The target is U-scoloptoxin(16)-Er6a from Ethmostigmus rubripes.

Target sequence: WLSIGKIAIKDGKCDPKNGNLYAIGEKWYNDEDCFEITCIQGDKGSVAQQVASCPVHAVKPGCELVFPGGTYPKCCPYYECPNS

Starting nanobody (VHH), numbered sequentially rather than by an antibody scheme: QVQLQESGGGLVQPGGSLRLSCAASGFNLDYAFLSWVRQAPGEGREWVSSILWIDGRTYYADSVKGRFTIARDNVKNTLYLLMDSLKSDDTAVYYCAKLRRPSLDEEAFKYWGQGTQVTVSS

Predicted structure:
Amino acid sequence: WLSIGKIAIKDGKCDPKNGNLYAIGEKWYNDEDCFEITCIQGDKGSVAQQVASCPVHAVKPGCELVFPGGTYPKCCPYYECPNS
Amino acid sequence: QVQLQESGGGLVQPGGSLRLSCAASGFNLDYAFLSWVRQAPGEGREWVSSILWIDGRTYYADSVKGRFTIARDNVKNTLYLLMDSLKSDDTAVYYCAKLRRPSLDEEAFKYWGQGTQVTVSS
């Protein structure tokens, strides 16, 4: 799922307040929550963030929700359903 | 460090309304999927509602659709659960929760608040 949101700007770059600045086109990751973020061009000399997030799964009774490792999208959770 | 603090629980009559709050700090809410989860006495945990903070997209369990509203306040960094048309089945401790890392297999969410009690009694 892709979302576009506001982000702080510093020196013409995206500032996610994580100690780094990112130029338009640069990506960074939040592996704990499984997000990929891209600094993109915003309105008239500004910037925006494009945030990619995992699909939301409806609760599946009898299945186990698995949280794999890695970076987006490999870290996206999935259901492992009955022993087949 | 992630901190989640629930408040606003209480005793309410059936058909009544209540608003729960969750103050959130220690992480970037733009990269967060926040949830309300409840646990009734003697029961397992039940997912209630979630919000993707960056764009405000919401998700609801079937048992609460049309009655509960999840909301955010970007200024106060506060998550809300607005509960209307409350029923005795809604009696539970309500937790604010944040997504779990995949290395743990027993729970859907890694960070939990202390919970706030909601009691619906005639």
């Amino acid at each position: 799922w892709l979302s576009i949101g506001k982000i702080a700007i510093k020196d013409g770059k995206c500032d996610p307040k994580n100690g780094n600045l990112y130029a338009i086109g640069e990506k960074w990751y939040n592996d704990e929550d499984c997000f990929e973020i891209t600094c993109i061009q915003g309105d008239k000399g500004s910037v925006a963030q494009q945030v990619a997030s995992c699909p939301v799964h409806a609760v599946k009774p009898g299945c186990e929700l698995v949280f794999p490792g890695g970076t987006y999208p490999k870290c996206c959770p999935y259901y492992e359903c009955p022993n087949s | 460090q992630v901190q989640l603090q629930e408040s606003g629980g209480g005793l309410v009559q059936p058909g009544g309304s209540l608003r729960l709050s969750c103050a959130a700090s220690g992480f970037n809410l733009d990269y967060a999927f926040l949830s309300w989860v409840r646990q009734a006495p003697g029961e397992g945990r039940e997912w209630v509602s979630s919000i993707l903070w960056i764009d405000g997209r919401t998700y609801y369990a079937d048992s609460v659709k049309g009655r509960f509203t999840i909301a955010r306040d970007n200024v106060k960094n506060t998550l809300y659960l607005l509960m209307d048309s409350l029923k005795s089945d809604d009696t539970a401790v309500y937790y604010c929760a944040k997504l779990r890392r995949p290395s743990l297999d027993e729970e859907a969410f890694k960070y939990w608040g202390q919970g706030t009690q909601v009691t619906v009694s005639s």

All structures and effects on binding here are computed, not measured, and reflect how a structure prediction model judges the interface.

The first variant changes the binder's tyrosine 111 to histidine in CDR3, and the mutation is predicted to be tolerated. Tyr111 makes a hydrogen bond to target Glu32, whereas histidine finds no lasting partner. Binder Arg101 meanwhile gains contacts with target Asp33, Cys34 and Phe35, so the lost bond may be either dispensable or compensated. The parent sequence keeps tyrosine.

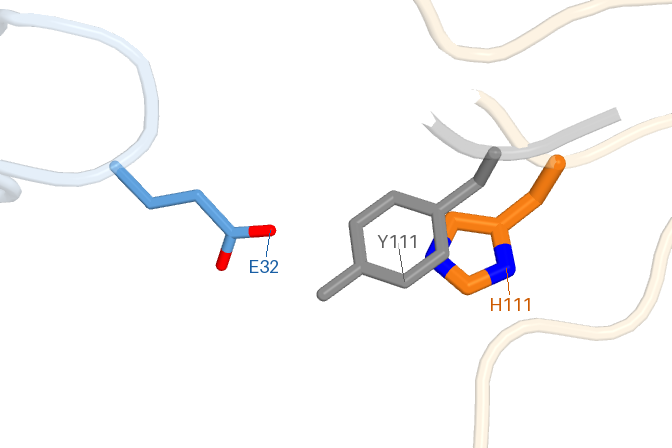
Tyrosine 111 to histidine beside target Glu32, with the old side chain in gray, the new one in orange and the target in blue. The close-ups each come from a single predicted structure, whose polar contacts are dashed; the discussion ignores those that don't recur across predictions.

Mutating leucine 99 to glycine, also in CDR3, is expected to help. Both residues only graze target Asp33, but with glycine present, the neighboring binder Arg100 forms a backbone-to-backbone hydrogen bond with that aspartate, and binder Ile54 reaches target Gln49. Removing a bulky side chain may let the loop settle more comfortably against the target. This variant becomes the parent sequence.

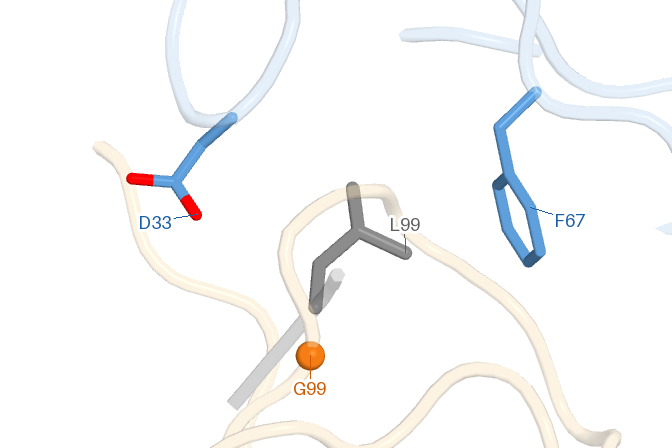
Leucine 99 to glycine, with target Asp33 and Phe67.

With proline 102 to methionine in CDR3, predicted affinity is about the same. Proline rests against target Phe35, and the longer methionine extends this contact to Ser53, Cys54 and Val56. Among other shifts, however, binder Phe33 leaves target Val56 and binder Asp55 loses its hydrogen bond to target Trp1. The gains and losses appear to cancel, and proline stays.

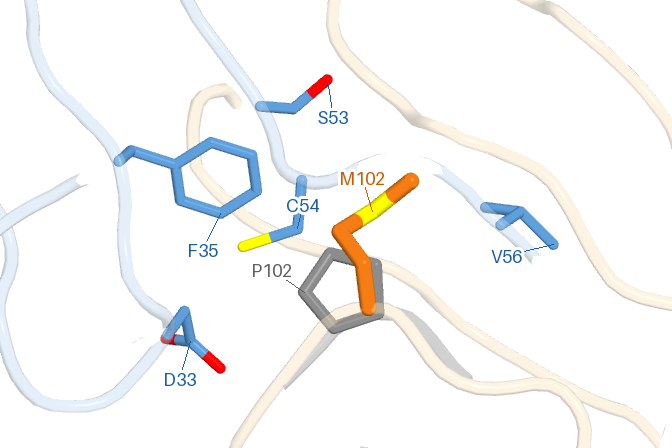
Proline 102 to methionine, with target Asp33, Phe35, Ser53, Cys54 and Val56.

The variant carrying isoleucine 54 to histidine in CDR2 is predicted to bind far worse. Isoleucine fits against target Ser3, Gly5, Gln49 and Val51. Histidine adds a hydrogen bond to Ser3 and a contact with Ile4 but gives up Gly5 and Gln49. Binder Asp55 also loses its own bond to Ser3, and binder Tyr31 parts from target Val51. A flat, polar ring seems to fit poorly in a space suited to a branched aliphatic group, so the mutation is dropped.

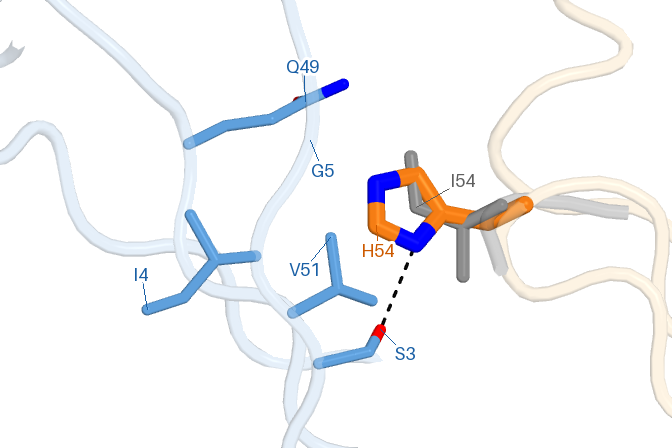
Isoleucine 54 to histidine, with target Ser3, Ile4, Gly5, Gln49 and Val51.

Changing arginine 100 to tyrosine in CDR3 is predicted to be neutral. The backbone hydrogen bond to target Asp33 survives, which makes sense for a bond that uses no side-chain atoms. The new ring lies against target Phe67, while binder Asp55 loses its bond to target Trp1. The aromatic contact brings no clear net benefit, and the parent sequence keeps arginine.

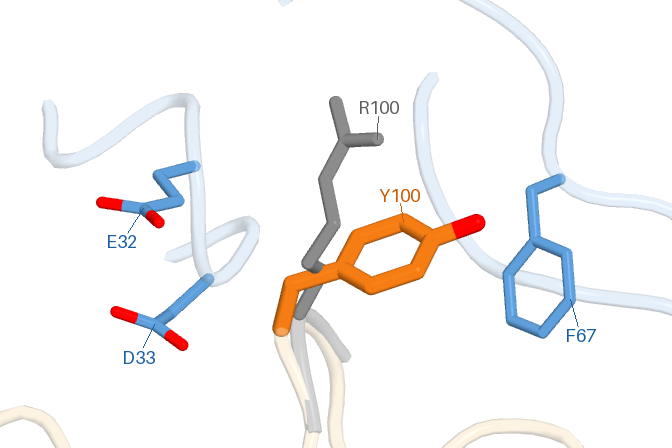
Arginine 100 to tyrosine, with target Glu32, Asp33 and Phe67.

Glycine 99 to alanine in CDR3 gives a better predicted binder. Alanine, like glycine, hardly meets target Asp33. Binder Arg101 gains a contact with target Cys34, while binder Arg100 loses its backbone bond to Asp33, so the contacts alone do not explain the result. One reading is that alanine avoids the bulk of leucine while restraining the backbone more than glycine does. Ala99 is carried forward in the parent sequence.

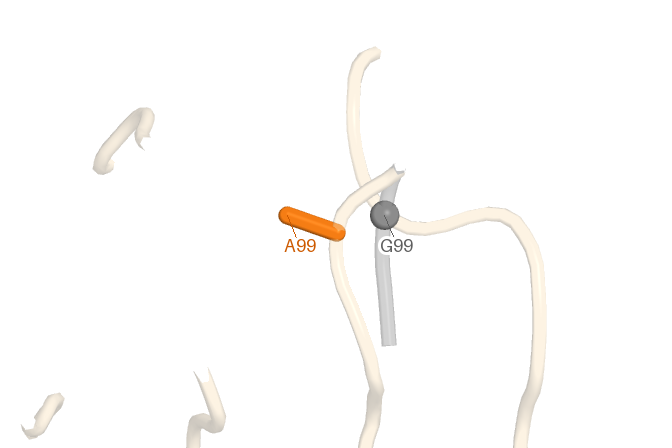
Glycine 99 to alanine, with no target residue near enough to be drawn.

Mutating arginine 101 to asparagine in CDR3 is expected to hurt. Arginine hydrogen bonds to the target backbone at Glu32, Pro68 and Cys75, and lies along Asp33, Cys34, Phe67 and Pro77. Asparagine retains only the bond to Cys75 and the contacts with Phe67 and Pro77. Arginine's length and spread of hydrogen bond donors probably let it bridge stretches of backbone that a short amide cannot span. Arginine is retained.

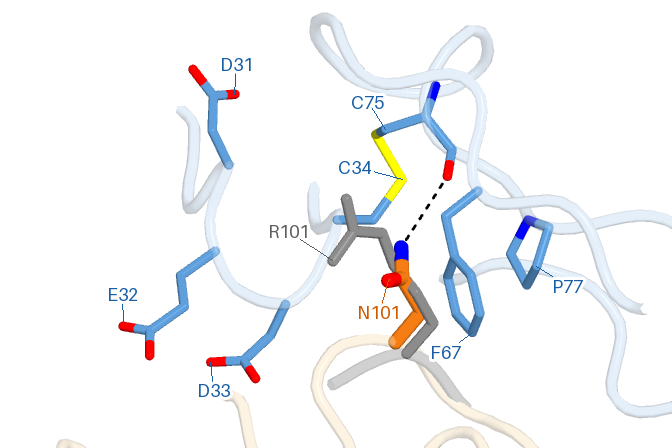
Arginine 101 to asparagine, with target Asp31, Glu32, Asp33, Cys34, Phe67, Cys75 and Pro77.

In CDR1, aspartate 30 to tyrosine is predicted to be highly damaging. Aspartate accepts a hydrogen bond from target Gln49. With tyrosine, the model cannot place the binder reliably, so the new contacts cannot be interpreted. A small polar group may suit this spot better than a large ring, and the parent sequence is unchanged.

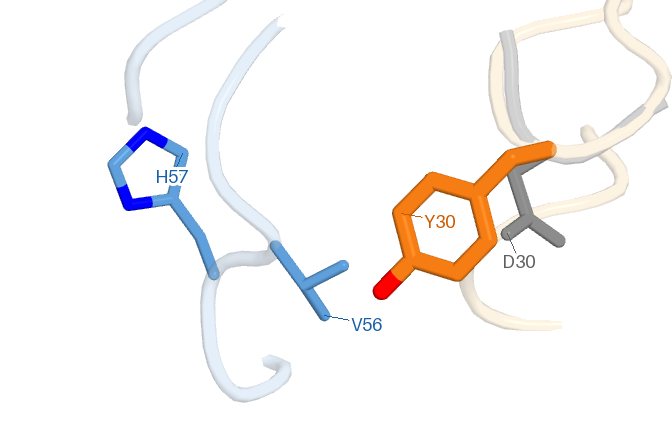
Aspartate 30 to tyrosine, with the parent binder overlaid on the variant's pose and target Val56 and His57 drawn.

Predicted affinity is far lower after changing leucine 52 to asparagine in CDR2. Leucine sits against target Phe35, whereas asparagine merely brushes Ser53. Packing is also lost between binder Asp55 and target Ser3, and between binder Asp105 and target Val59. Since leucine and asparagine are similar in size, polarity is the likely cause: an amide is costly to remove from water and makes a poor cover for a phenyl ring. Leucine stays.

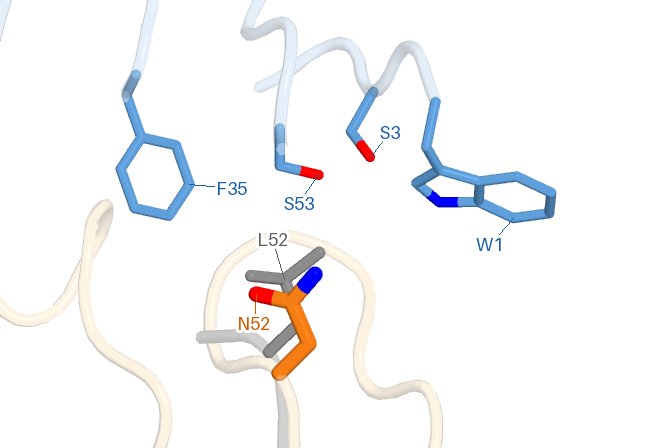
Leucine 52 to asparagine, with target Trp1, Ser3, Phe35 and Ser53.

Aspartate 55 to tryptophan, also in CDR2, yields a much poorer predicted binder. Aspartate hydrogen bonds to target Trp1 and Ser3. Tryptophan gives up those bonds and spreads across target Trp1, Leu2, Ser3, Phe35, Val51 and Ser53. At the same time, binder Tyr31 loses its packing with target Gln49 and Val51, and binder Phe33 leaves target Val56. The large ring apparently gains its surface at the expense of better interactions, and it is not kept.

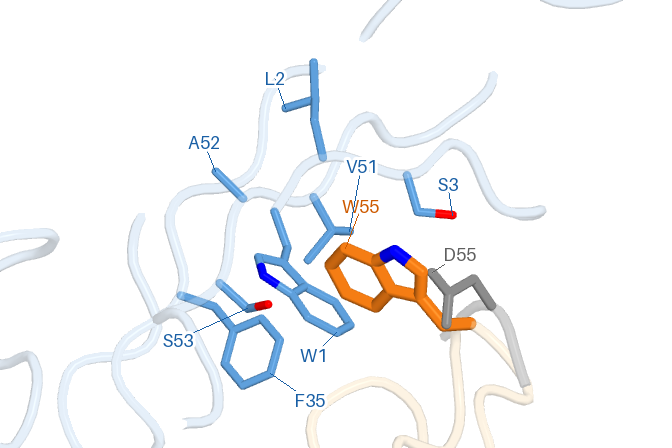
Aspartate 55 to tryptophan, with target Trp1, Leu2, Ser3, Phe35, Val51, Ala52 and Ser53.

The variant with tyrosine 31 to isoleucine in CDR1 is predicted to bind much worse. Tyrosine covers a patch of target strands formed by Asn30, Phe35, Ile37, Gln49 and Val51, and hydrogen bonds to Gln49. The isoleucine variant has no dependable modelled position on the target. Hydrophobicity alone seems insufficient for this partly polar patch, which may need both the broad ring and its hydroxyl. The parent sequence keeps tyrosine.

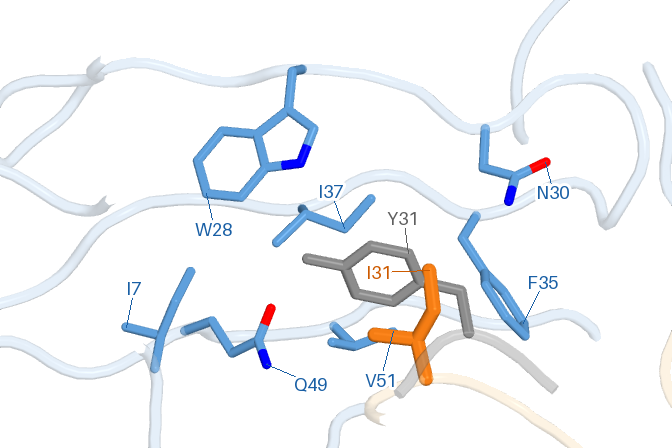
Tyrosine 31 to isoleucine, with target Ile7, Trp28, Asn30, Phe35, Ile37, Gln49 and Val51.

Changing alanine 108 to tryptophan in CDR3 is expected to hurt badly. Alanine touches target Phe67, and tryptophan reaches both Phe67 and Leu65. However, binder Arg100 loses its contact with Phe67, though it regains the backbone bond to target Asp33, and binder Asp105 comes away from target Val59 and Leu65. The indole probably crowds out residues that already cover this surface, so alanine remains.

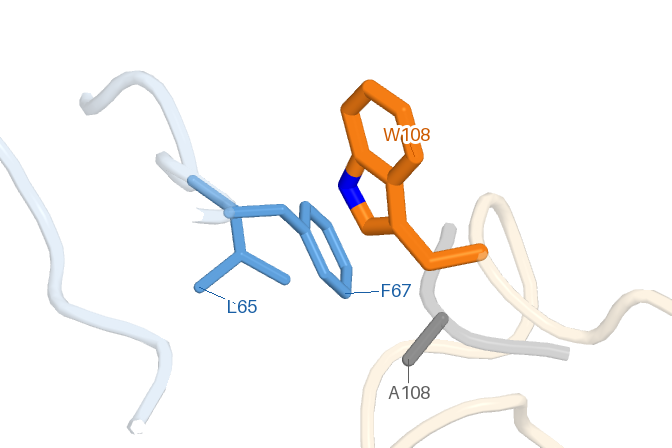
Alanine 108 to tryptophan, with target Leu65 and Phe67.

In CDR1, alanine 32 to serine is predicted to be slightly advantageous. Each residue makes only glancing contact with target Phe35, and no contacts change elsewhere, which leaves the small gain unexplained. The added hydroxyl might subtly influence the loop's shape or hydration. Ser32 joins Ala99 in the parent sequence.

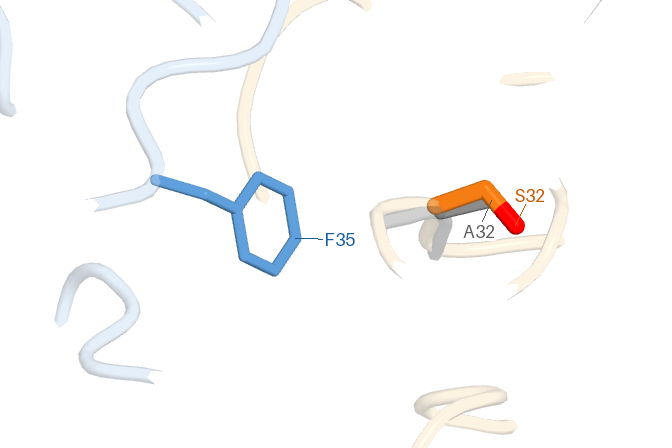
Alanine 32 to serine, with target Phe35.

Arginine 57 to threonine in CDR2 leaves predicted affinity essentially unchanged. Arginine lies against target Trp1, which the shorter threonine scarcely reaches, and binder Arg101 loses its hydrogen bond to the backbone of target Pro68. Neither interaction appears to be essential. With no gain, the mutation is not carried forward.

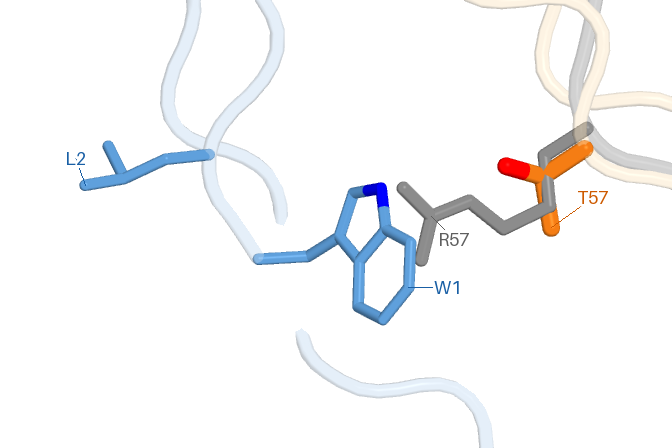
Arginine 57 to threonine, with target Trp1 and Leu2.

Mutating alanine 99 to arginine in CDR3 makes a far poorer predicted binder. Although target Asp33 is nearby, arginine forms no salt bridge with it and instead leans on target Phe67. Binder Arg100 loses that phenylalanine, binder Arg101 loses its bond to the backbone of target Glu32, and binder Ile54 leaves target Gln49. New contacts from binder Trp47, Leu52 and Tyr59 do not make up the difference. As with leucine, bulk here seems to disturb the loop, and alanine stays.

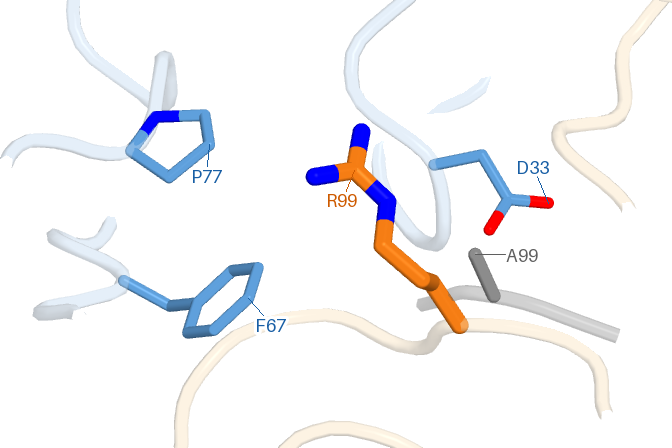
Alanine 99 to arginine, with target Asp33, Phe67 and Pro77.

The best design overall combines leucine 99 to alanine, reached by way of glycine, with alanine 32 to serine. It is predicted to bind far better than the starting nanobody, and its interface is modelled with confidence.

Final sequence: QVQLQESGGGLVQPGGSLRLSCAASGFNLDYSFLSWVRQAPGEGREWVSSILWIDGRTYYADSVKGRFTIARDNVKNTLYLLMDSLKSDDTAVYYCAKARRPSLDEEAFKYWGQGTQVTVSS

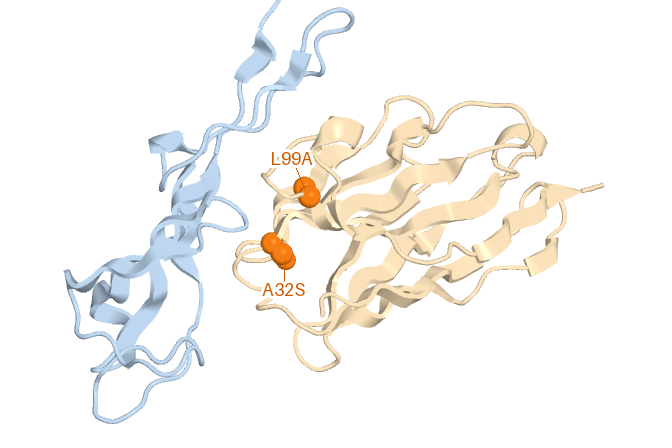
The whole final complex, with the target in pale blue, the binder in pale orange and the changed side chains, Ser32 and Ala99, as orange spheres.

The predictions favor a binder that covers the target's strand surface around Phe35, Gln49 and Val51 with well-fitted side chains: tyrosine at binder position 31 and aliphatic residues at 52 and 54. Beside these, they favor small hydrogen-bonding groups, with binder Asp30 facing target Gln49 and binder Asp55 facing target Ser3. In CDR3, position 101 is best served by a long hydrogen bond donor such as arginine, which reaches the target backbone at Glu32, Pro68 and Cys75.

The predicted gains come from positions that hardly contact the target. Binder position 99 favors a small residue, with alanine ahead of glycine, and position 32 slightly favors serine. Positions 57, 100, 102 and 111 each accept the substitution tried, without benefit.

The predictions argue against polar replacements at binder positions 52 and 54, losing the tyrosine at 31, shortening the arginine at 101, and placing bulky residues at 30, 55, 99 or 108. A larger side chain can touch more of this target and still lower predicted affinity, so each mutation should be judged by what its neighbors lose as well as by what it gains.